# Shaping an antibody interface on a DUF3795 protein

A phenylalanine sits in a loop of the DUF3795 domain-containing protein from Chloroflexota, the lone aromatic side chain in a site made largely of charged and polar residues. The binder considered here is an antibody Fv, with a heavy chain (HC) and a light chain (LC), each numbered sequentially. All structures and effects on binding described below come from prediction, and none from laboratory measurement.

Target sequence: MSVQTDGAKFVAPCGLYCGACPVFKASGDTALAQKLAQTLGIPPEQVNCLGCRAEKGHIKIMGEPVCPTYQCCIEQRGLQFCYQCEDFPCLKLAPCADKAQTLPHNTKVYNLVLLQKLGVEKWLDRAQQSWRQYFRSKKERGGDELIL

Starting design: VH: DVQLQESGPSLVKPSQTLSLTCSVTGDSITKNHWSWIRKFPGNRLEYMGYVSSKGRAYYNPSLKSRISITRDTSKNQYYLDLNSVTTEDTATYYCANRLGIYWGQGTLVTVSA VL: DIVLTQSPATLSVTPGNSVSLSCRASQSVLNAVHWYQQKSHESPRLLIKYADTLESGIPSRFSGSGSGTDFTLSINSVETEDFGMYFCQQHYEQLSTFGGGTKLEIK

Co-folded model of the target and the binder:
Amino acid sequence: MSVQTDGAKFVAPCGLYCGACPVFKASGDTALAQKLAQTLGIPPEQVNCLGCRAEKGHIKIMGEPVCPTYQCCIEQRGLQFCYQCEDFPCLKLAPCADKAQTLPHNTKVYNLVLLQKLGVEKWLDRAQQSWRQYFRSKKERGGDELIL
Amino acid sequence: DVQLQESGPSLVKPSQTLSLTCSVTGDSITKNHWSWIRKFPGNRLEYMGYVSSKGRAYYNPSLKSRISITRDTSKNQYYLDLNSVTTEDTATYYCANRLGIYWGQGTLVTVSA
Amino acid sequence: DIVLTQSPATLSVTPGNSVSLSCRASQSVLNAVHWYQQKSHESPRLLIKYADTLESGIPSRFSGSGSGTDFTLSINSVETEDFGMYFCQQHYEQLSTFGGGTKLEIK
């Protein structure tokens, strides 16, 4: 069964594509939800996400804290994407080596610049790949070209 | 309790500059973004622009170089200057925060010879 | 520029009935549509933010829906105090625009 076709609503203010997130995908896949629940140490019924815009920044798998970036961009500044902000790029978007192998957060600024340049619709053509590019691509010594 | 109040002339002659003040009470203007919006005869609303919490202004392209939005943080006020007005600039002018939660009562400005 | 088209221009309704007001954007604005009410001699009043979120202090008979280009404000069981102008606003771009408005009047 195909996923919702209006994918633009799954592009987070911070530049992450929620539609590629395993927790989002688990909302429609009971087996995946059970697998992730074991890894996360939480009940399977809590392993779901409708995207950060639909969830209004609440992070269910962490006990419902509000994402600070969502709160800043949407609630406090009345923007839609962080690239629209006077302070872009800010410390909330800064890359960090901690957990970089398991979380996609270091991709945010790159994605936001592409979103600004291409627009949401054209960026969606590559949104699913943005997660795969980050977690699975390799670099050769001495080069910047990414190899999938 | 945040309150906004517009002040300025109710009558301006063509080719002159329309100048309005918005006085903000109940919070510092550095904690919000502040807009000017006008309503023409016939109930059409136009978003004119805003000044950010850091003092940077953003303007409706249709108003181009005629508009200036500035602020004075020591007086907790922000301002609209609209140059070279014509009778088509006759409208009720509102100040409001950018999120649209707080509005002034509006001031009718008539541009007439 | 993003153009918001509101329809109908005028909507006549008997109090107690329900109505829906339309706002269509010329391009996708995600969920970044706000709805305002403006009664005679009053300033605009924010009703709905981000397409579907009721502003504090607004009666629950007001609701909003939609995403992308098509948005709806619904008033369940219209009361006499609800008559007036209704405007949508896109908040997707840094500089917003307003729709042309719908006048809600007594039938």

The starting design cannot be placed on the target with confidence. Each trial modifies the best design so far and is judged against it.

## The light chain and the Phe81 patch

The first trial is LC L30I, in CDR-L1, and the predicted verdict is an improved binder. The complex now takes a definite shape, with LC Ile30 resting against target Ala8, Lys9, Arg53 and Phe81. An aromatic ring, a methyl group and the hydrocarbon stems of basic side chains make a reasonable seat for a nonpolar residue. Leucine and isoleucine are isomers, so the gain probably comes from shape, as isoleucine branches closer to the backbone. The substitution is carried forward.

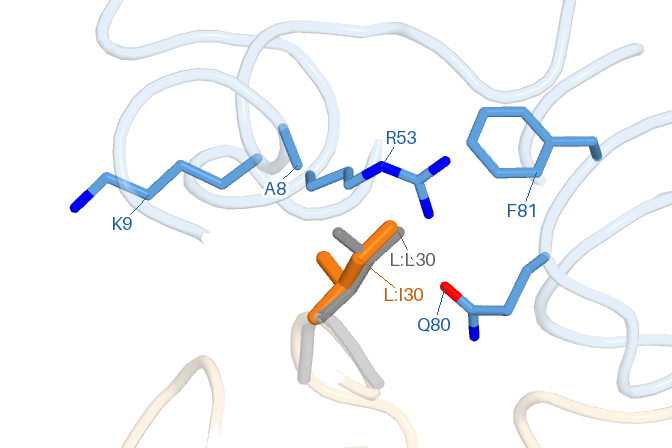
LC L30I beside target Ala8, Lys9, Arg53, Gln80 and Phe81, with the old side chain gray, the new one orange and the target's residues blue. Throughout, dashed lines are the polar contacts of just the one model drawn; the discussion ignores those that don't recur across predictions.

The second trial evaluates LC I30Y+A32E+Y92F, and the result is predicted to bind far more loosely. Beforehand, LC Ile30 occupies its patch, LC Ala32 and Tyr92 lie against target Gln80, and the backbone of LC Tyr92 hydrogen-bonds to target Gln84. Afterwards, no reliable arrangement emerges. A ring at position 30 or a long acid at 32 could crowd this region, but neither can be separated from the loss of the hydroxyl at 92.

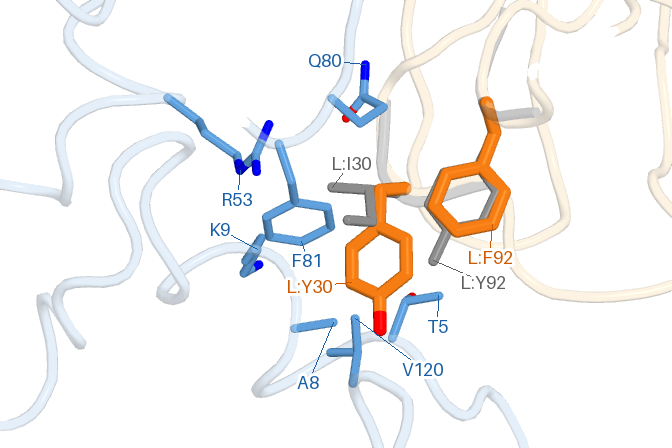
LC I30Y and Y92F, with the variant laid onto the earlier design's pose, near target Ala8, Lys9, Arg53, Gln80 and Phe81.

## CDR-H3 and the rim of the interface

Introducing HC L99V lowers the predicted affinity. HC Leu99, in CDR-H3, only grazes the target from Glu75 to Gly78, where a helix gives way to a loop, yet with valine the binding mode becomes uncertain. Such light contact does little to explain the loss, and leucine stays.

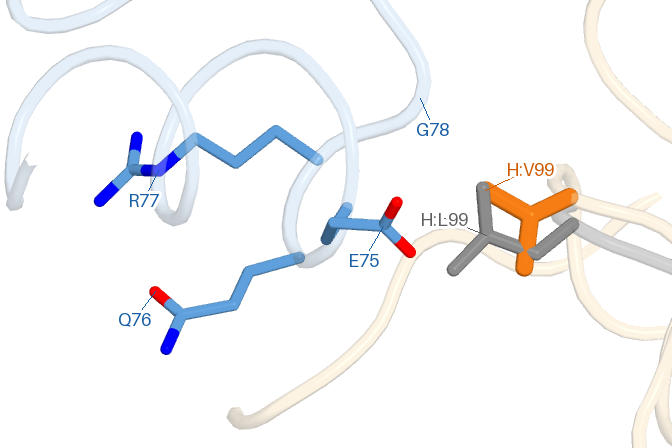
HC L99V beside target Glu75, Gln76, Arg77 and Gly78.

For HC R56K+I101Q with LC E55M, the computed result is tighter binding. In CDR-H2, HC Lys56 keeps the positive charge of the arginine and, like it, merely brushes target Glu86. HC position 101 and LC position 55 make no consistent contact with the target before or after. The contacts therefore leave the gain unexplained, and all three substitutions are retained as a group.

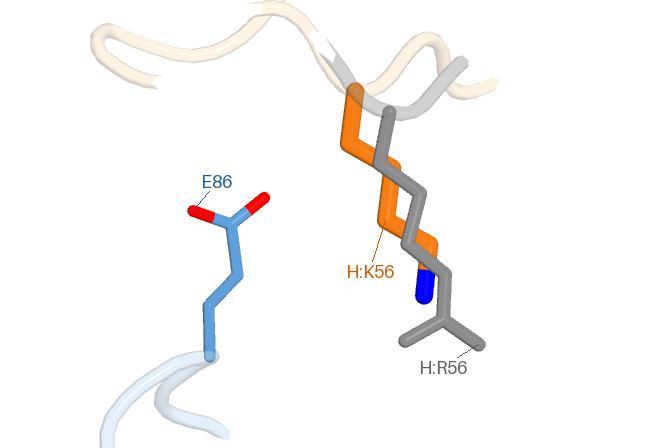
HC R56K beside target Glu86.

With LC D52N+H91L+L95V, the binder is predicted to hold the target more tightly. In CDR-L2, LC Asp52 gives up a salt bridge to target Lys56, which asparagine hardly reaches. In CDR-L3, LC His91 gives up its packing and hydrogen bond at the backbone of target Gly78, leaving a leucine that skims Gly78 and Gln80. LC position 95 remains out of steady contact, while LC Gln94 gains a hydrogen bond to the backbone of target Gln84.

Polar bonds must repay the cost of displacing water, so the lost ones may have contributed little. No single substitution can take the credit, and the set is adopted.

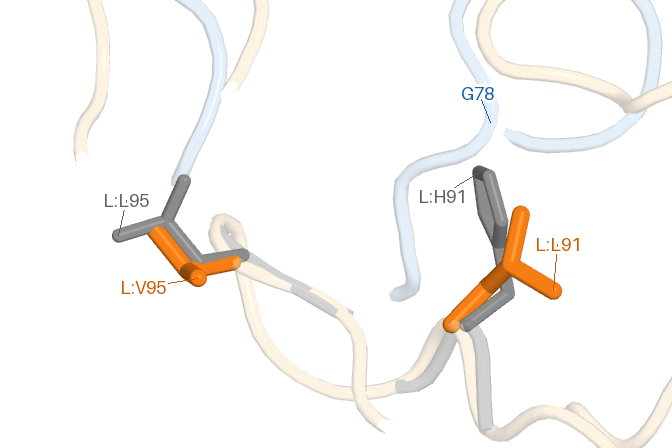
LC H91L and L95V, shown with target Gly78.

## Polar contacts and their nonpolar neighbours

The sixth trial is HC S52K, and the predicted verdict is a severely impaired binder. HC Ser52, in CDR-H2, hydrogen-bonds to target Glu86, whereas the lysine variant finds no dependable placement. Although lysine complements glutamate in charge, it probably cannot fit where a short hydroxyl side chain already reaches its partner.

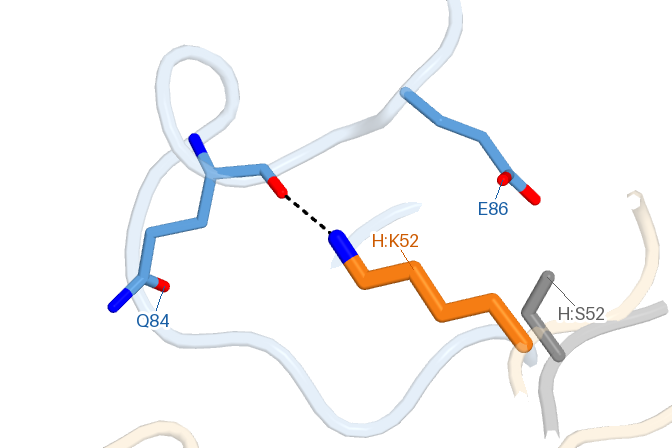
HC S52K beside target Gln84 and Glu86.

Next under evaluation is HC R98K with LC A32D+Y50F, predicted to be a much looser binder. Before the change, HC Arg98 hydrogen-bonds to the backbone of target Gly78, and LC Ala32 meets target Gln80. LC Tyr50 lies against target Ile74 and bonds to its backbone. The variant has no trustworthy pose. Lysine lacks the broad guanidinium group, phenylalanine lacks the hydroxyl, and aspartate brings charge to a packing position, so any of them could be responsible.

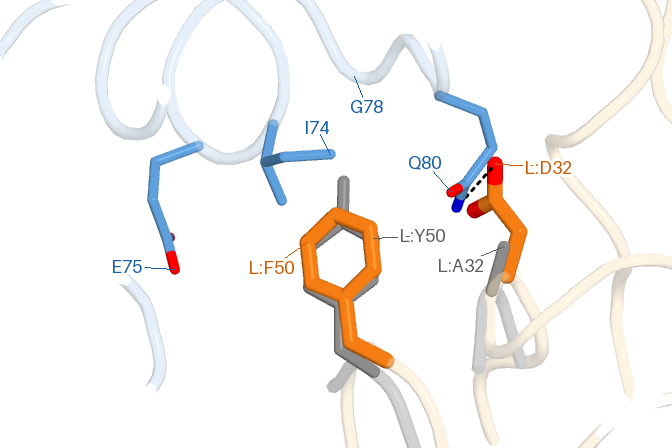
LC Y50F and A32D near target Ile74, Glu75, Gly78 and Gln80.

Introducing HC S52N+Y58S with LC I30M sharply reduces the predicted affinity. The substitutions replace the serine bonded to target Glu86, a tyrosine at the fringe of the same glutamate, and the isoleucine on the Phe81 patch. The model can no longer settle on a complex, and this trial cannot apportion the damage.

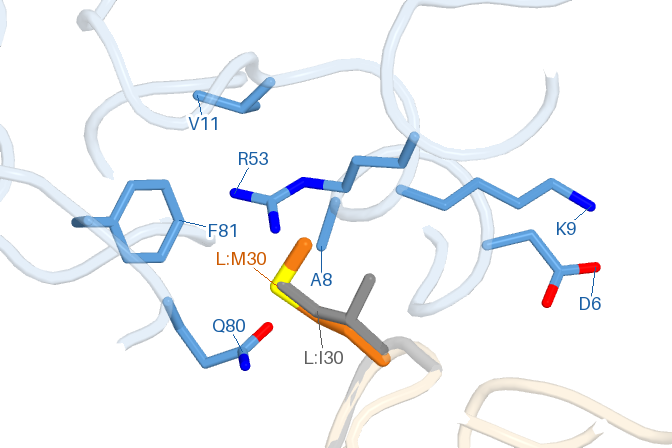
LC I30M near target Ala8, Lys9, Arg53, Gln80 and Phe81.

For LC I30M alone, the computed result is much weaker binding. Methionine still reaches target Ala8, Arg53 and Phe81, but exchanges Lys9 for Gln80. The backbone of LC Leu91 gains a hydrogen bond to Gln80, while LC Ala32 loses contact with that residue and LC Tyr92 and Gln94 lose their bonds to target Gln84. The longer, more flexible side chain appears to shift the light chain's seating. This substitution could by itself account for the preceding loss, which leaves HC S52N and Y58S unjudged.

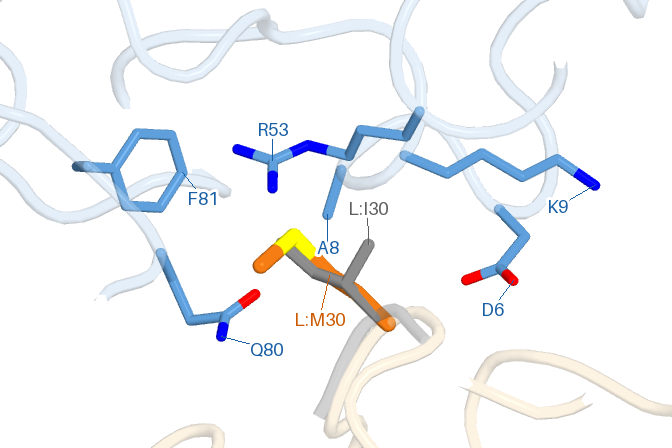
LC I30M among target Asp6, Ala8, Lys9, Arg53, Gln80 and Phe81.

With LC Y50K, the binder is expected to hold the target far more loosely. Tyrosine offers target Ile74 both a flat surface for its side chain and a hydroxyl for its backbone. Lysine can donate a hydrogen bond but has no ring, and its variant cannot be positioned convincingly. The nearby target Glu75 evidently does not make a positive charge worthwhile here.

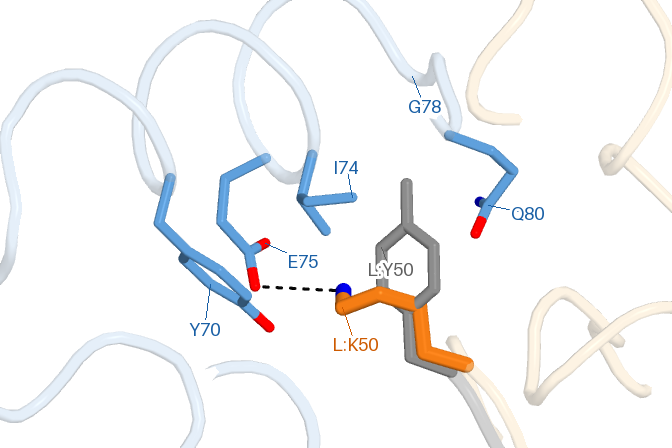
LC Y50K near target Tyr70, Ile74, Glu75, Gly78 and Gln80.

## Arg77 and the surrounding surface

The eleventh trial is HC H33Y, in CDR-H1, and the predicted verdict is an improved binder. Histidine lies against target Arg77, and tyrosine keeps that contact while adding a hydrogen bond. An electron-rich ring with a hydroxyl that can accept a hydrogen bond is a natural partner for arginine. Elsewhere, HC Leu99 settles against target Gly78 and LC Tyr92 against target Phe81, suggesting a closer fit for both chains. The tyrosine is kept.

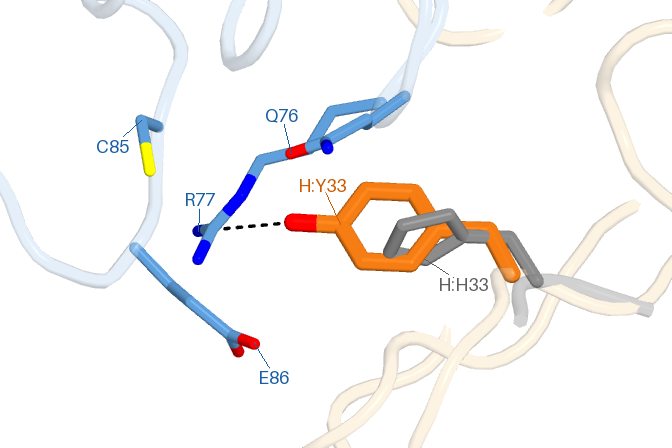
HC H33Y beside target Gln76, Arg77, Cys85 and Glu86.

When LC I30W is evaluated, the binder is predicted to be far looser. Tryptophan retains target Ala8 and Phe81 but leaves Lys9 and Arg53 for Asp6 and Val120. HC Ser53 gains a hydrogen bond to target Glu86, and LC Gln94 comes to rest on target Gln84. Against this, LC Ala32 loses target Gln80, and LC Tyr92 loses both Phe81 and its bond to Gln84. As with methionine, a residue that fits differently at position 30 seems to dislodge its neighbours.

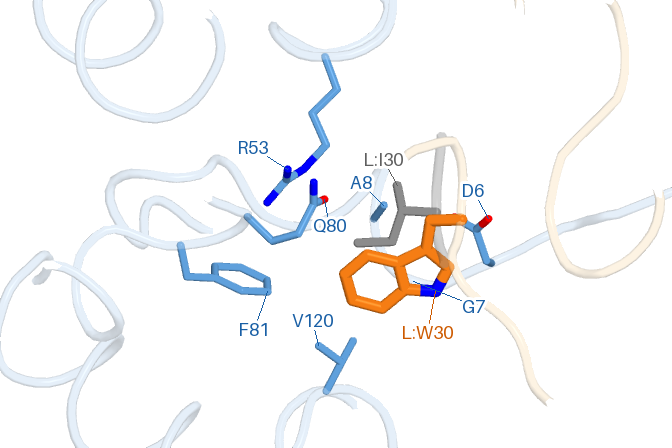
LC I30W near target Asp6, Ala8, Arg53, Phe81 and Val120.

Introducing HC K56R+L99A with LC N52D greatly lowers the predicted affinity. HC Arg56 remains marginal to target Glu86, and LC Asp52 restores the salt bridge to target Lys56. HC Ala99 surrenders the leucine's contact with target Gln76 and Gly78 and scarcely reaches Glu75. HC Tyr33 picks up target Leu79 and LC Leu91 picks up Gly78, but LC Tyr92 leaves Phe81. Lost packing at position 99 is a plausible cause, though it is not isolated, and the recovered salt bridge does not rescue the combination.

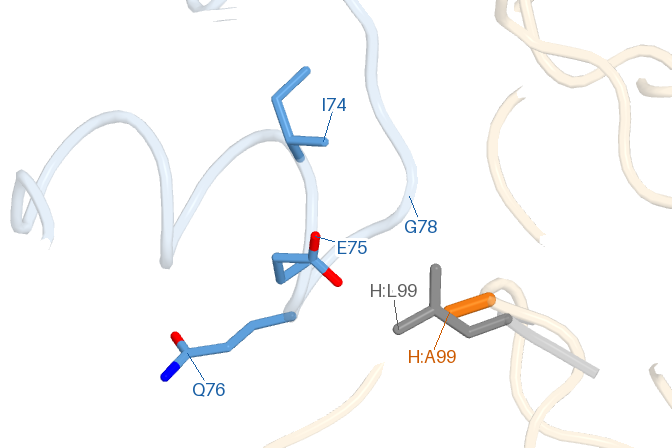
HC L99A near target Ile74, Glu75, Gln76 and Gly78.

For HC Y33R with LC Y50F+Y92W, the computed result is far weaker binding. The three tyrosines previously engage target Arg77, Ile74 and the Gln80 to Gln84 stretch, respectively, and without them no credible pose remains. Arginine would face a like charge, phenylalanine cannot supply the hydroxyl bond, and tryptophan needs more room. Their separate effects are unknown.

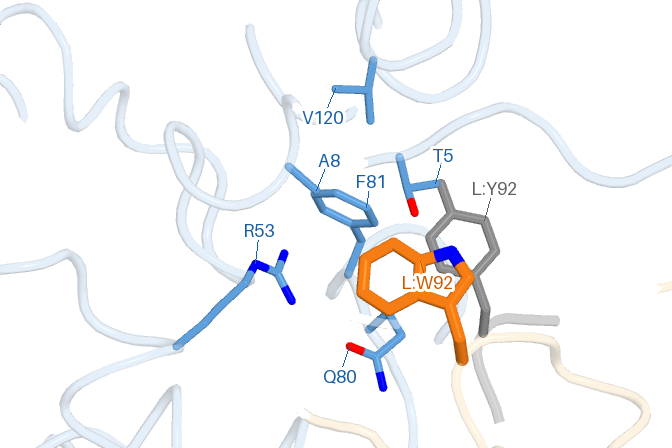
LC Y92W near target Ala8, Arg53, Gln80, Phe81 and Val120.

## CDR-H3 and the acidic loop

With HC L99V, now alongside the substitutions accepted since the third trial, the binder is predicted to hold the target about as well as the best design so far. Leucine's packing against target Gln76 and Gly78 becomes glancing contact from Ile74 to Gly78. LC Asn52 gains a hydrogen bond to target Lys56, while LC Tyr92 loses Phe81. Leucine is retained, but the contrast with the earlier loss suggests that the cost of valine depends on the rest of the binder.

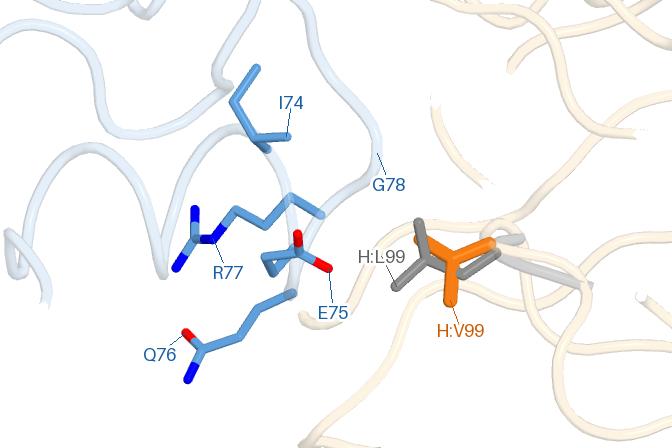
HC L99V along target Ile74, Glu75, Gln76, Arg77 and Gly78.

The sixteenth trial is HC K54E+Y58H with LC Y50F, and the predicted verdict is a greatly impaired binder. HC Lys54 lies against target Glu86 and Asp87, bonding to the former through its backbone and forming a salt bridge with the latter. Glutamate finds a salt bridge to target Arg77 but brings negative charge close to both acids. HC His58 gains a hydrogen bond to Glu86, and HC Lys56 moves against it. LC Phe50 still rests on target Ile74 but loses the bond to its backbone. Repulsion and the missing hydroxyl are both reasonable explanations.

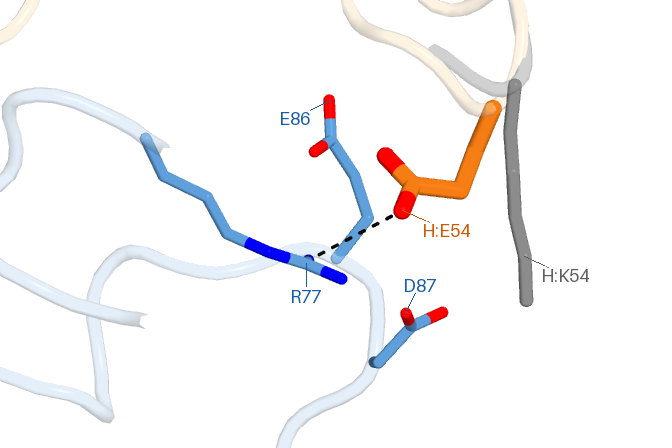
HC K54E near target Arg77, Glu86 and Asp87.

## What the target asks of a binder

The best design overall comes from the eleventh trial and carries HC H33Y+R56K+I101Q with LC L30I+D52N+E55M+H91L+L95V. It is predicted to bind far better than the starting design, although its modelled interface is only moderately confident.

Final design: VH: DVQLQESGPSLVKPSQTLSLTCSVTGDSITKNYWSWIRKFPGNRLEYMGYVSSKGKAYYNPSLKSRISITRDTSKNQYYLDLNSVTTEDTATYYCANRLGQYWGQGTLVTVSA VL: DIVLTQSPATLSVTPGNSVSLSCRASQSVINAVHWYQQKSHESPRLLIKYANTLMSGIPSRFSGSGSGTDFTLSINSVETEDFGMYFCQQLYEQVSTFGGGTKLEIK

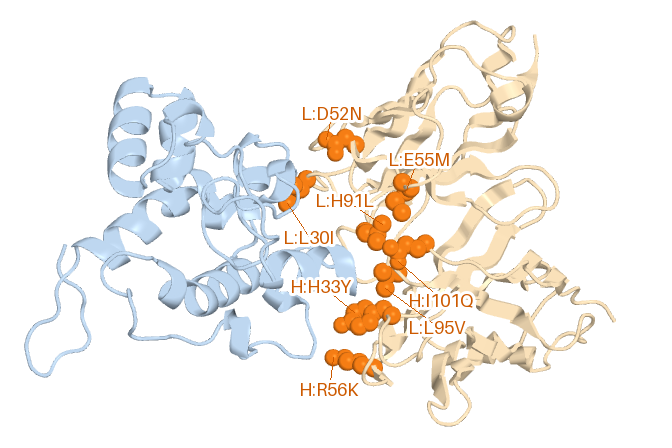
The whole final complex, with the target pale blue, the binder pale orange and the side chains that differ from the start as orange spheres.

The predictions favor a compact, branched isoleucine at LC 30 for the patch formed by target Ala8, Lys9, Arg53 and Phe81. They favor tyrosine at HC 33 for target Arg77, tyrosine at LC 50 for target Ile74, and a short hydrogen-bonding serine at HC 52 for target Glu86. These preferences have the clearest support, since each position is tested alone. At HC 99, leucine covers target Gln76 and Gly78, with valine at best its equal.

Other roles rest on modelled contacts and combined substitutions. HC Lys54 supplies positive charge to the acidic loop, and HC Arg98 bonds to the backbone of target Arg77 and Gly78. The small LC Ala32, the aromatic LC Tyr92 and the polar LC Gln94 follow the target from Gln80 to Gln84. LC Lys49, a framework residue, pairs with target Glu75, and LC Thr53 hydrogen-bonds to target Lys56, although neither binder residue is varied.

The predictions disfavor long or bulky residues at LC 30 and lysine at HC 52 or LC 50. Less certainly, they disfavor acids at LC 32 or HC 54 and removal of the LC Tyr50 hydroxyl. Overall, they favor side chains that fit without displacing their neighbours over those that simply offer another charge.